The target is a YokE-like PH domain-containing protein from Symmachiella.

Target sequence: MKLSVKQPLEITDCRTTELDGRHYLIFQVVGPRRLLFGTVRGELTFYHAGYKLITTQGKGLTRLNSIDYMTMVERDGQFELQAEMKPNNDSGTKATLRRIAITTDRDVAVTIWRALAEIGFPLGQGITS

Starting binder: DLFAGFFDQVRGYPPVDQLSDFIDVVYANIAAGSASLRDLRGGKRLLIRHLRRALREHPDDPDWDRAIRHARDALRVLERAIREAERAAQ

Here is the predicted structure of the unmutated complex.
Amino acid sequence: MKLSVKQPLEITDCRTTELDGRHYLIFQVVGPRRLLFGTVRGELTFYHAGYKLITTQGKGLTRLNSIDYMTMVERDGQFELQAEMKPNNDSGTKATLRRIAITTDRDVAVTIWRALAEIGFPLGQGITS
Amino acid sequence: DLFAGFFDQVRGYPPVDQLSDFIDVVYANIAAGSASLRDLRGGKRLLIRHLRRALREHPDDPDWDRAIRHARDALRVLERAIREAERAAQ
């Protein structure tokens, strides 16, 4: 299993929307239960310049130009959205694989992949209908 | 505070890129319904504070005219969203 030390978040809802001609893909996500803080819950939003994650534990931003390409990996009935990250010479950040989210629903995975293409993410190996 | 720390994450980039990224994040948070009225007001204050900081750090940046236009656009979007959120609260 290619799960990182940080478990990928499970997609519980997936929708697309449009504002002022801009397209967005939005996930509601849940993570592993945390003692004293309950289940981590969050929202991923993908847009033309990258994606953002907001959770009960914090927030993060990933710029599109830091991503080499996105992949959708199918294994054992699970579909995992991943990003191959470019190295950042200024910060010394190495090229890394970032595991973003999972779903067991193929229709959701296909919807995600099509929406990322429509938004304009760089796509590698993915999923077709 | 939704926008807190944004400009620290992008501090190493030219002012024009910092402000262009900020506009994109503002739009994304509005589109997702993630930004409360408090968040939007905080984002506006943060933008103004950042402009002062960026001018001190990059006084001779050749793209300041474009950066200022991005800042004005970000402010316009934030003010529109604030007005809409205020009306919804009435």
């Amino acid at each position: 299993m290619k799960l990182s030390v940080k478990q990928p978040l499970e997609i519980t809802d997936c929708r697309t929307t449009e504002l002022d001609g801009r397209h967005y893909l939005i996930f509601q996500v849940v993570g592993p239960r945390r003692l004293l803080f309950g289940t981590v819950r969050g929202e991923l939003t993908f847009y033309h310049a990258g994606y953002k994650l907001i959770t009960t534990q914090g927030k993060g931003l990933t710029r599109l130009n830091s991503i080499d390409y996105m992949t959708m990996v199918e294994r054992d009935g699970q579909f995992e959205l991943q990003a191959e990250m470019k190295p950042n010479n200024d910060s010394g950040t190495k090229a890394t694989l970032r595991r973003i989210a999972i779903t067991t629903d193929r229709d959701v995975a296909v919807t995600i992949w099509r929406a990322l293409a429509e938004i304009g993410f760089p796509l590698g190996q993915g999923i077709t209908s | 505070d939704l926008f807190a720390g944004f400009f620290d994450q992008v501090r190493g980039y030219p002012p024009v890129d910092q402000l262009s990224d900020f506009i994109d994040v503002v739009y994304a948070n509005i589109a997702a319904g993630s930004a409360s009225l408090r968040d939007l007001r905080g984002g506006k204050r943060l933008l103004i504070r950042h402009l002062r900081r960026a001018l001190r750090e990059h006084p001779d940046d050749p793209d300041w005219d474009r950066a200022i236009r991005h800042a004005r656009d970000a402010l316009r979007v934030l003010e529109r969203a604030i007005r809409e959120a205020e009306r919804a609260a009435q």

All structures and binding changes here are computed predictions, not measurements.

## Trial 1: A32->V, S34->Q, R80->I

Binder A32, in helix 2, rests on target I26, and its backbone hydrogen-bonds to target R15. Loop residue S34 hydrogen-bonds to target E43, and R80 in helix 4 forms a salt bridge with target D20.

The predicted change in binding is a large decrease from the starting design, which remains the current lead. No reliable pose emerges. Isoleucine cannot keep the salt bridge, and valine may fit poorly against I26.

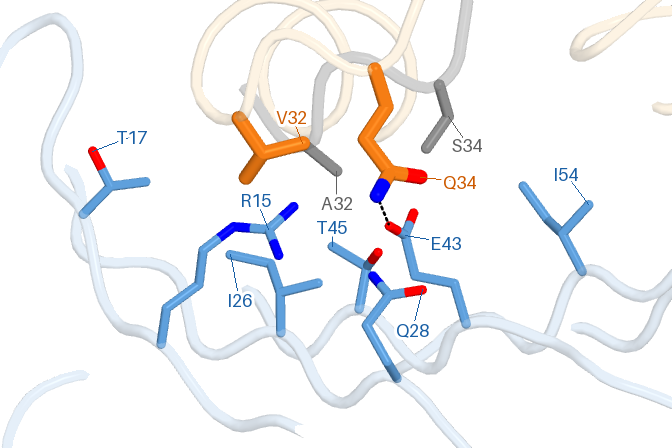
A32->V and S34->Q near target R15, I26 and E43, with old side chains gray, new ones orange and target residues blue. In every panel, a dashed line is a polar contact in that particular model; the text counts only contacts that most of the models share.

## Trial 2: Y13->R, D21->I, A32->V

Alongside A32, this changes loop residue Y13, which hydrogen-bonds to target R63, and D21 in helix 2, which forms a salt bridge with it. Both also lie against R63.

Predicted binding deteriorates sharply versus the current lead, and the pose is uncertain. Removing the charge opposite R63 or disturbing the fit at 32 could be responsible.

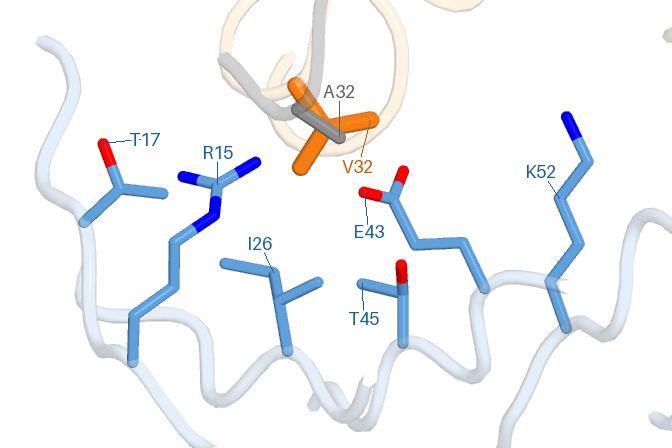
A32->V near target R15, I26 and E43.

## Trial 3: D17->N, D21->Y, A32->R

D17 in helix 2 only grazes target R63, while D21 pairs with it and A32 sits on target I26.

Following these mutations, the binder is predicted to bind far more weakly, with no dependable placement. Two negative charges near R63 disappear and a long, positive side chain arrives near target R15, all plausibly unfavorable.

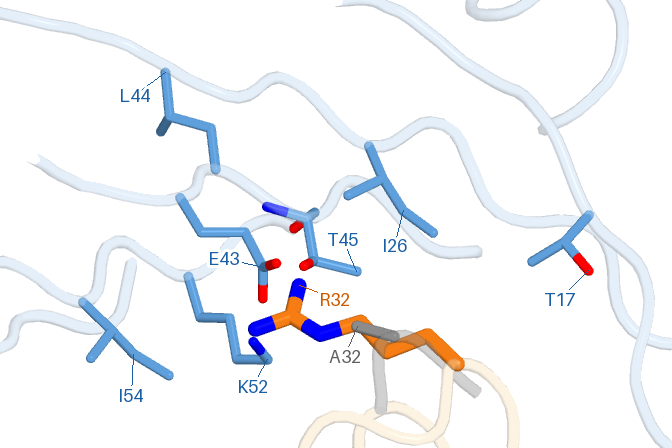
A32->R near target I26, E43 and T45, with the variant overlaid on the earlier design's pose.

## Trial 4: I23->M, N29->Q, A32->G

All are in helix 2. I23 brushes target R22, N29 lies against and hydrogen-bonds to target K52, and A32 contacts target R15 and I26.

The binder's predicted affinity falls steeply, and its position is unresolved. Glycine removes the methyl group and loosens helices, so smallness alone may not suffice at 32. Glutamine may also overreach K52.

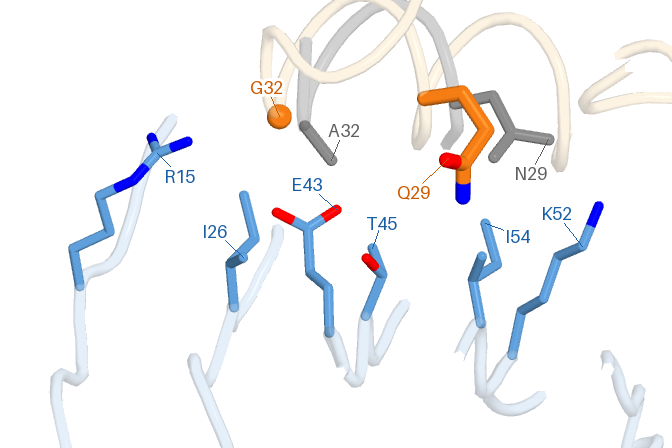
A32->G and N29->Q near target R15, I26 and K52.

## Trial 5: L2->F, D21->Y, N29->Y

L2 in helix 1 leans on target I54, with a backbone hydrogen bond to target K59. D21 and N29 engage target R63 and K52, respectively.

The predicted effect on binding is a decrease, without a trustworthy pose. Aromatic rings may be poor substitutes for compact polar groups facing these basic residues.

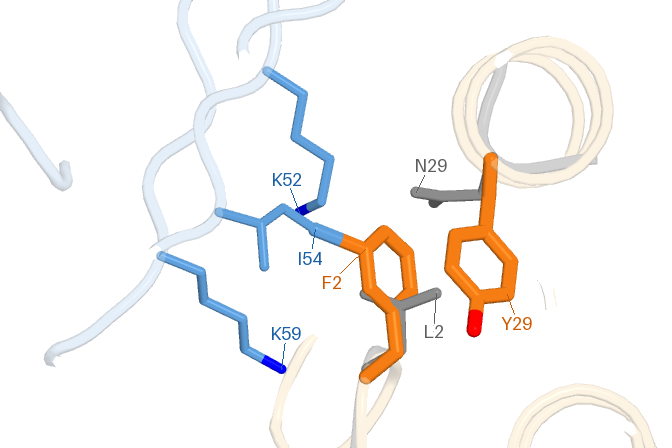
L2->F and N29->Y near target K52, I54 and K59.

## Trial 6: F6->I, Y27->R, A31->K

F6 in helix 1 skims target L61. In helix 2, Y27 lies across target L19, D20 and R22 and hydrogen-bonds to D20, while A31 nestles against target L19 and Y24.

Modelled binding is much worse than the current lead's, and the binder cannot be placed with confidence. Lysine probably suits A31's snug, nonpolar site poorly, and R27 could repel target R22.

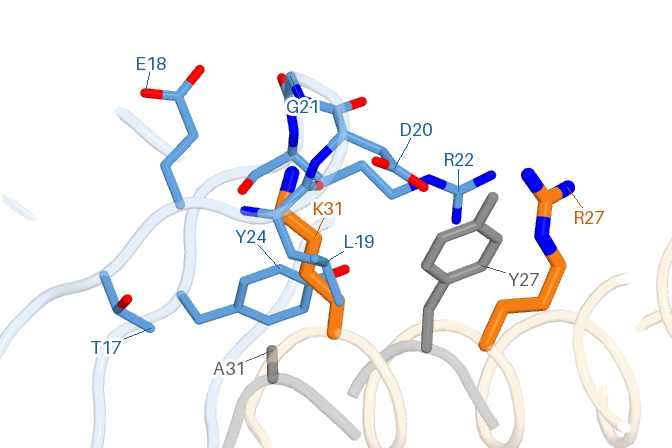
Y27->R and A31->K near target L19, D20, R22 and Y24, overlaid on the earlier design's pose.

## Trial 7: Q9->L, Y13->R, R69->E

Q9 in helix 1 has a glancing contact with target L61, and Y13 lies against and hydrogen-bonds to target R63. R69 in helix 4 has no lasting target contact.

Following these mutations, the binder is predicted to bind more strongly, and this variant becomes the current lead. L9 grazes target M1, and E69 stays off the interface. R13 lies against R63 despite their like charges, while Y27 loses its hydrogen bond to D20 and its packing against R22. These contacts do not explain the gain.

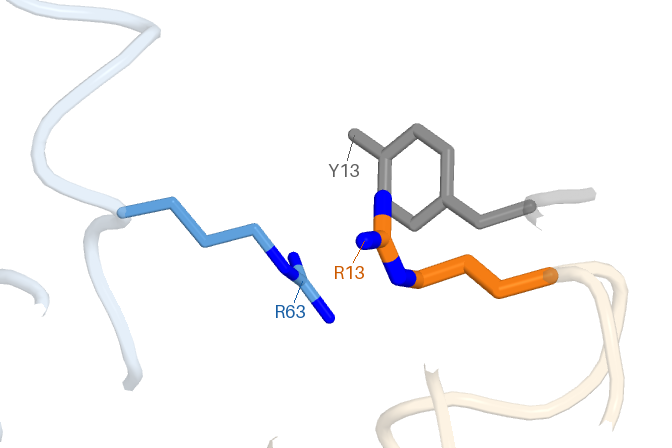
Y13->R beside target R63.

## Trial 8: H50->Q

H50, in helix 3, makes no persistent contact with the target.

The binder's predicted affinity falls, so the mutation is dropped. Q50 makes no persistent contact either, suggesting an indirect effect, perhaps on the binder's fold.

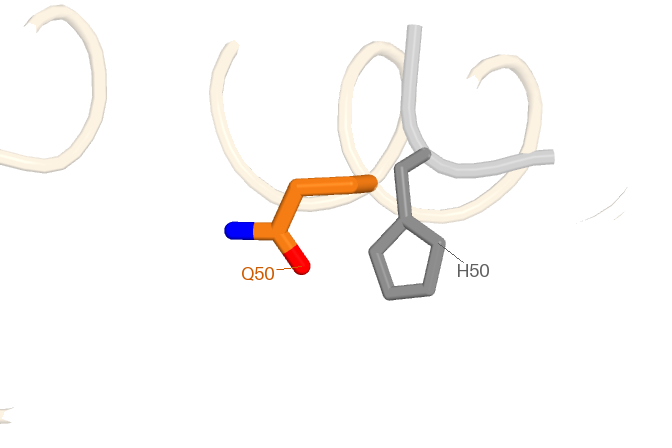
H50->Q, with no target residue near enough to draw.

## Trial 9: L9->F, I30->M, A32->I

L9 brushes target M1, I30 in helix 2 rests on target L19, and A32 meets target R15 and I26.

The computed change in binding is a large decrease, leaving no convincing pose. All the replacements are hydrophobic, so shape is the likelier problem, possibly isoleucine's branching at 32.

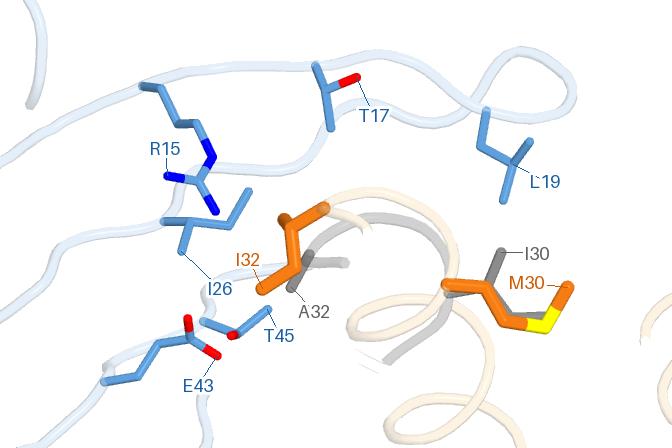
A32->I and I30->M near target R15, L19 and I26.

## Trial 10: H50->Q, L55->R, A89->L

H50 and L55 in helix 3 and A89 in helix 4 all lack steady target contacts.

Predicted binding improves over the current lead, and all three mutations are carried forward. None of the new residues engages the target, and D24 loses its packing against target A49, so contacts offer no explanation. Since H50->Q alone was unfavorable, the gain presumably needs R55, L89 or both.

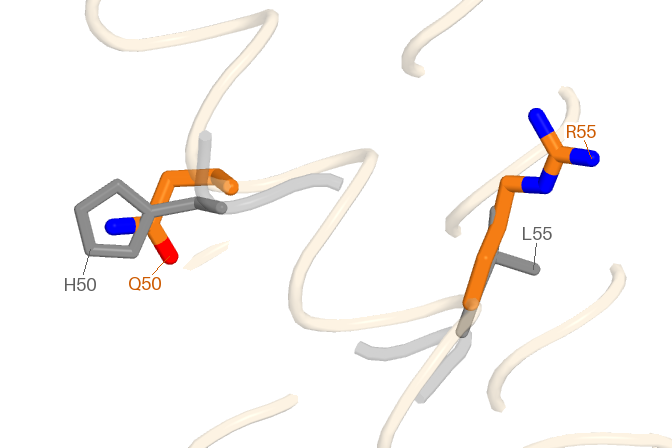
H50->Q and L55->R, with no target residue close enough to show.

## Trial 11: A28->N, I30->Y, A31->N

Along helix 2, A28 sits against target Y24 and Y47, I30 against target L19, and A31 against L19 and Y24.

With these mutations, the binder is expected to bind far more weakly, and its pose is unsettled. Asparagine is larger, more polar and less helix-friendly than alanine, so it may disrupt this close packing.

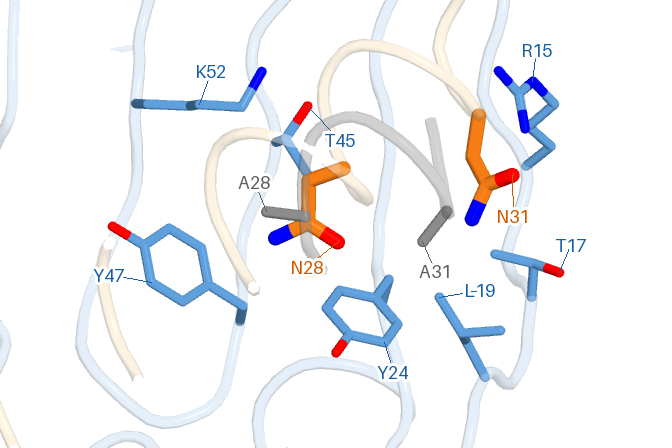
A28->N and A31->N near target L19, Y24 and Y47, overlaid on the earlier design's pose.

## Trial 12: V10->D

V10, in helix 1, makes only slight contact with target L61.

The binder's predicted affinity rises, making this the current lead. D10 forms a salt bridge with target R63. Helix 1 also appears to shift: F6 now packs against target K52, I54 and K59, while D1, L2 and A4 lose their backbone hydrogen bonds to K59. The new charge pair and packing likely outweigh those losses.

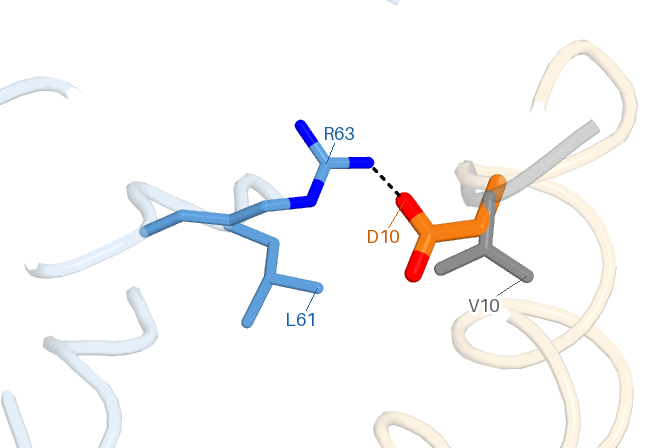
V10->D near target L61 and R63.

## Trial 13: L2->W, A32->I, R80->M

L2 now lies against target I54 and K59. A32 still contacts target R15 and I26, and R80 pairs with target D20.

The predicted result is a large decrease in binding, with no reliable pose. Lost charge pairing, tryptophan's bulk or a poor fit at 32 could each contribute.

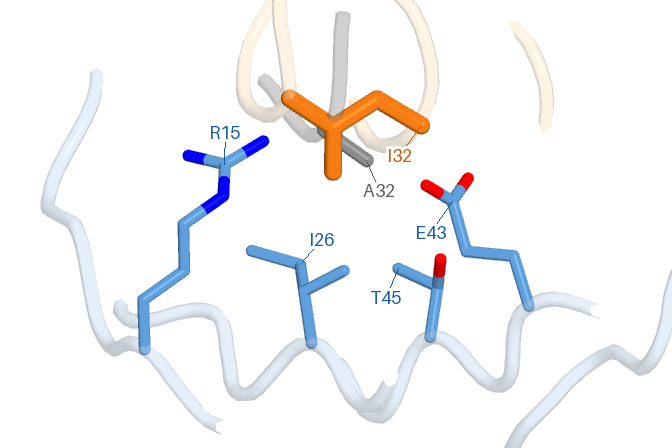
A32->I near target R15, I26 and E43.

## Trial 14: D21->E, V25->N, A31->P

D21 pairs with target R63, V25 in the same helix rests on target L61, and A31 meets target L19 and Y24.

Predicted binding deteriorates greatly versus the current lead, and the pose is in doubt. Glutamate keeps the charge, but proline probably distorts helix 2, and asparagine is a poor partner for leucine.

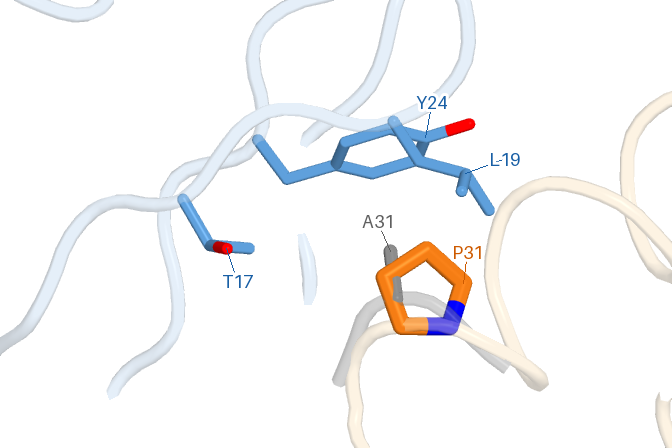
A31->P near target T17, L19 and Y24.

## Trial 15: F6->V, L9->Q, D24->T

F6 packs against target K52, I54 and K59, and L9 now lies along target K59, G60 and L61. D24 in helix 2 forms a salt bridge with target R22, hydrogen-bonds to target H48, and touches target Y47 and A49.

Following these mutations, the binder is predicted to bind much more weakly. V6 has no steady target contact, Q9 keeps only L61, and T24 merely rests against H48 and A49. D1 regains its backbone hydrogen bond to K59, apparently too little to offset the lost packing and polar bonds.

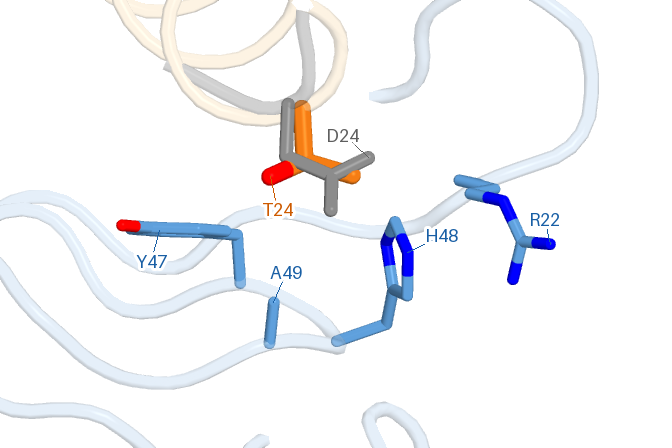
D24->T near target R22, Y47, H48 and A49.

## Trial 16: D21->Q, A31->H, A32->W

D21 supplies a salt bridge to target R63, while A31 and A32 sit close against target L19, Y24 and I26.

The binder's predicted affinity drops sharply, and no credible pose is found. Glutamine lacks the charge, and the rings at 31 and 32 probably hold the helix away from the target.

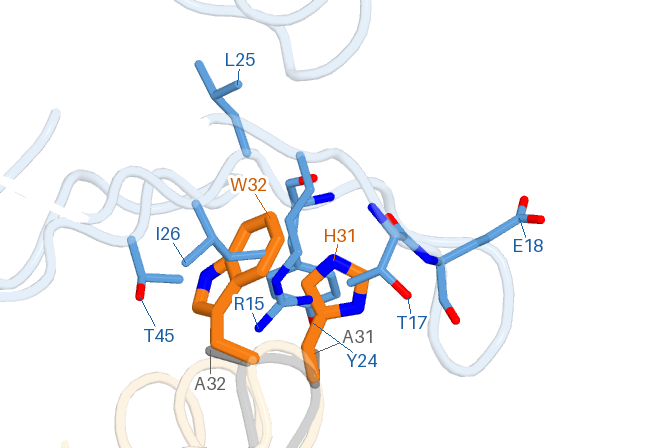
A32->W and A31->H near target R15, Y24 and I26, overlaid on the earlier design's pose.

## The resulting design

The best design comes from trial 12 and carries Q9->L, V10->D, Y13->R, H50->Q, L55->R, R69->E and A89->L. It is predicted to bind far better than the start, with a confidently modelled interface.

Final sequence: DLFAGFFDLDRGRPPVDQLSDFIDVVYANIAAGSASLRDLRGGKRLLIRQLRRARREHPDDPDWDRAIEHARDALRVLERAIREAERALQ

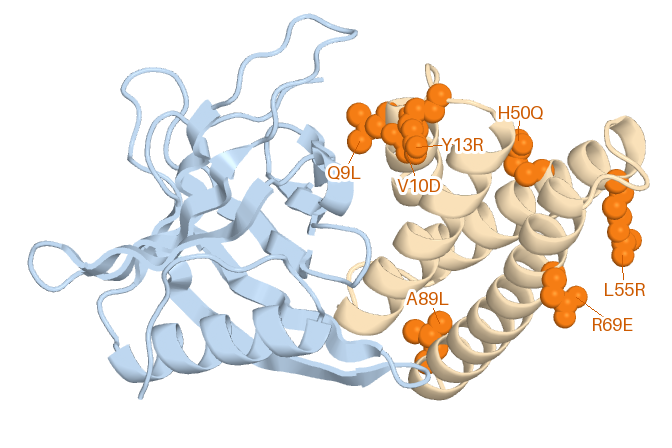
The whole final complex, with the target pale blue, the binder pale orange and side chains that differ from the start as orange spheres.

## What the target wants

The predictions favor helix 2 lying close against the target's strands, with alanine at 28, 31 and 32 facing target Y47, Y24, L19 and I26. Nonpolar V25 and I30 meet target L61 and L19. From helix 1, sizeable hydrophobic residues L2, F6 and L9 cover target I54 and K59 through L61.

Around this packing, they favor complementary polar groups: binder D10 and D21 for target R63, D24 for R22 and H48, N29 for K52, S34 for E43 and K52, and R80 for D20. The acid at 10 is the only gain traced to a single mutation.

The predictions argue against replacing the close-packed alanines, removing salt bridges or shrinking F6. Every variant altered at 21, 31 or 32 fares worse, although always with other mutations present, so no one position's role is isolated.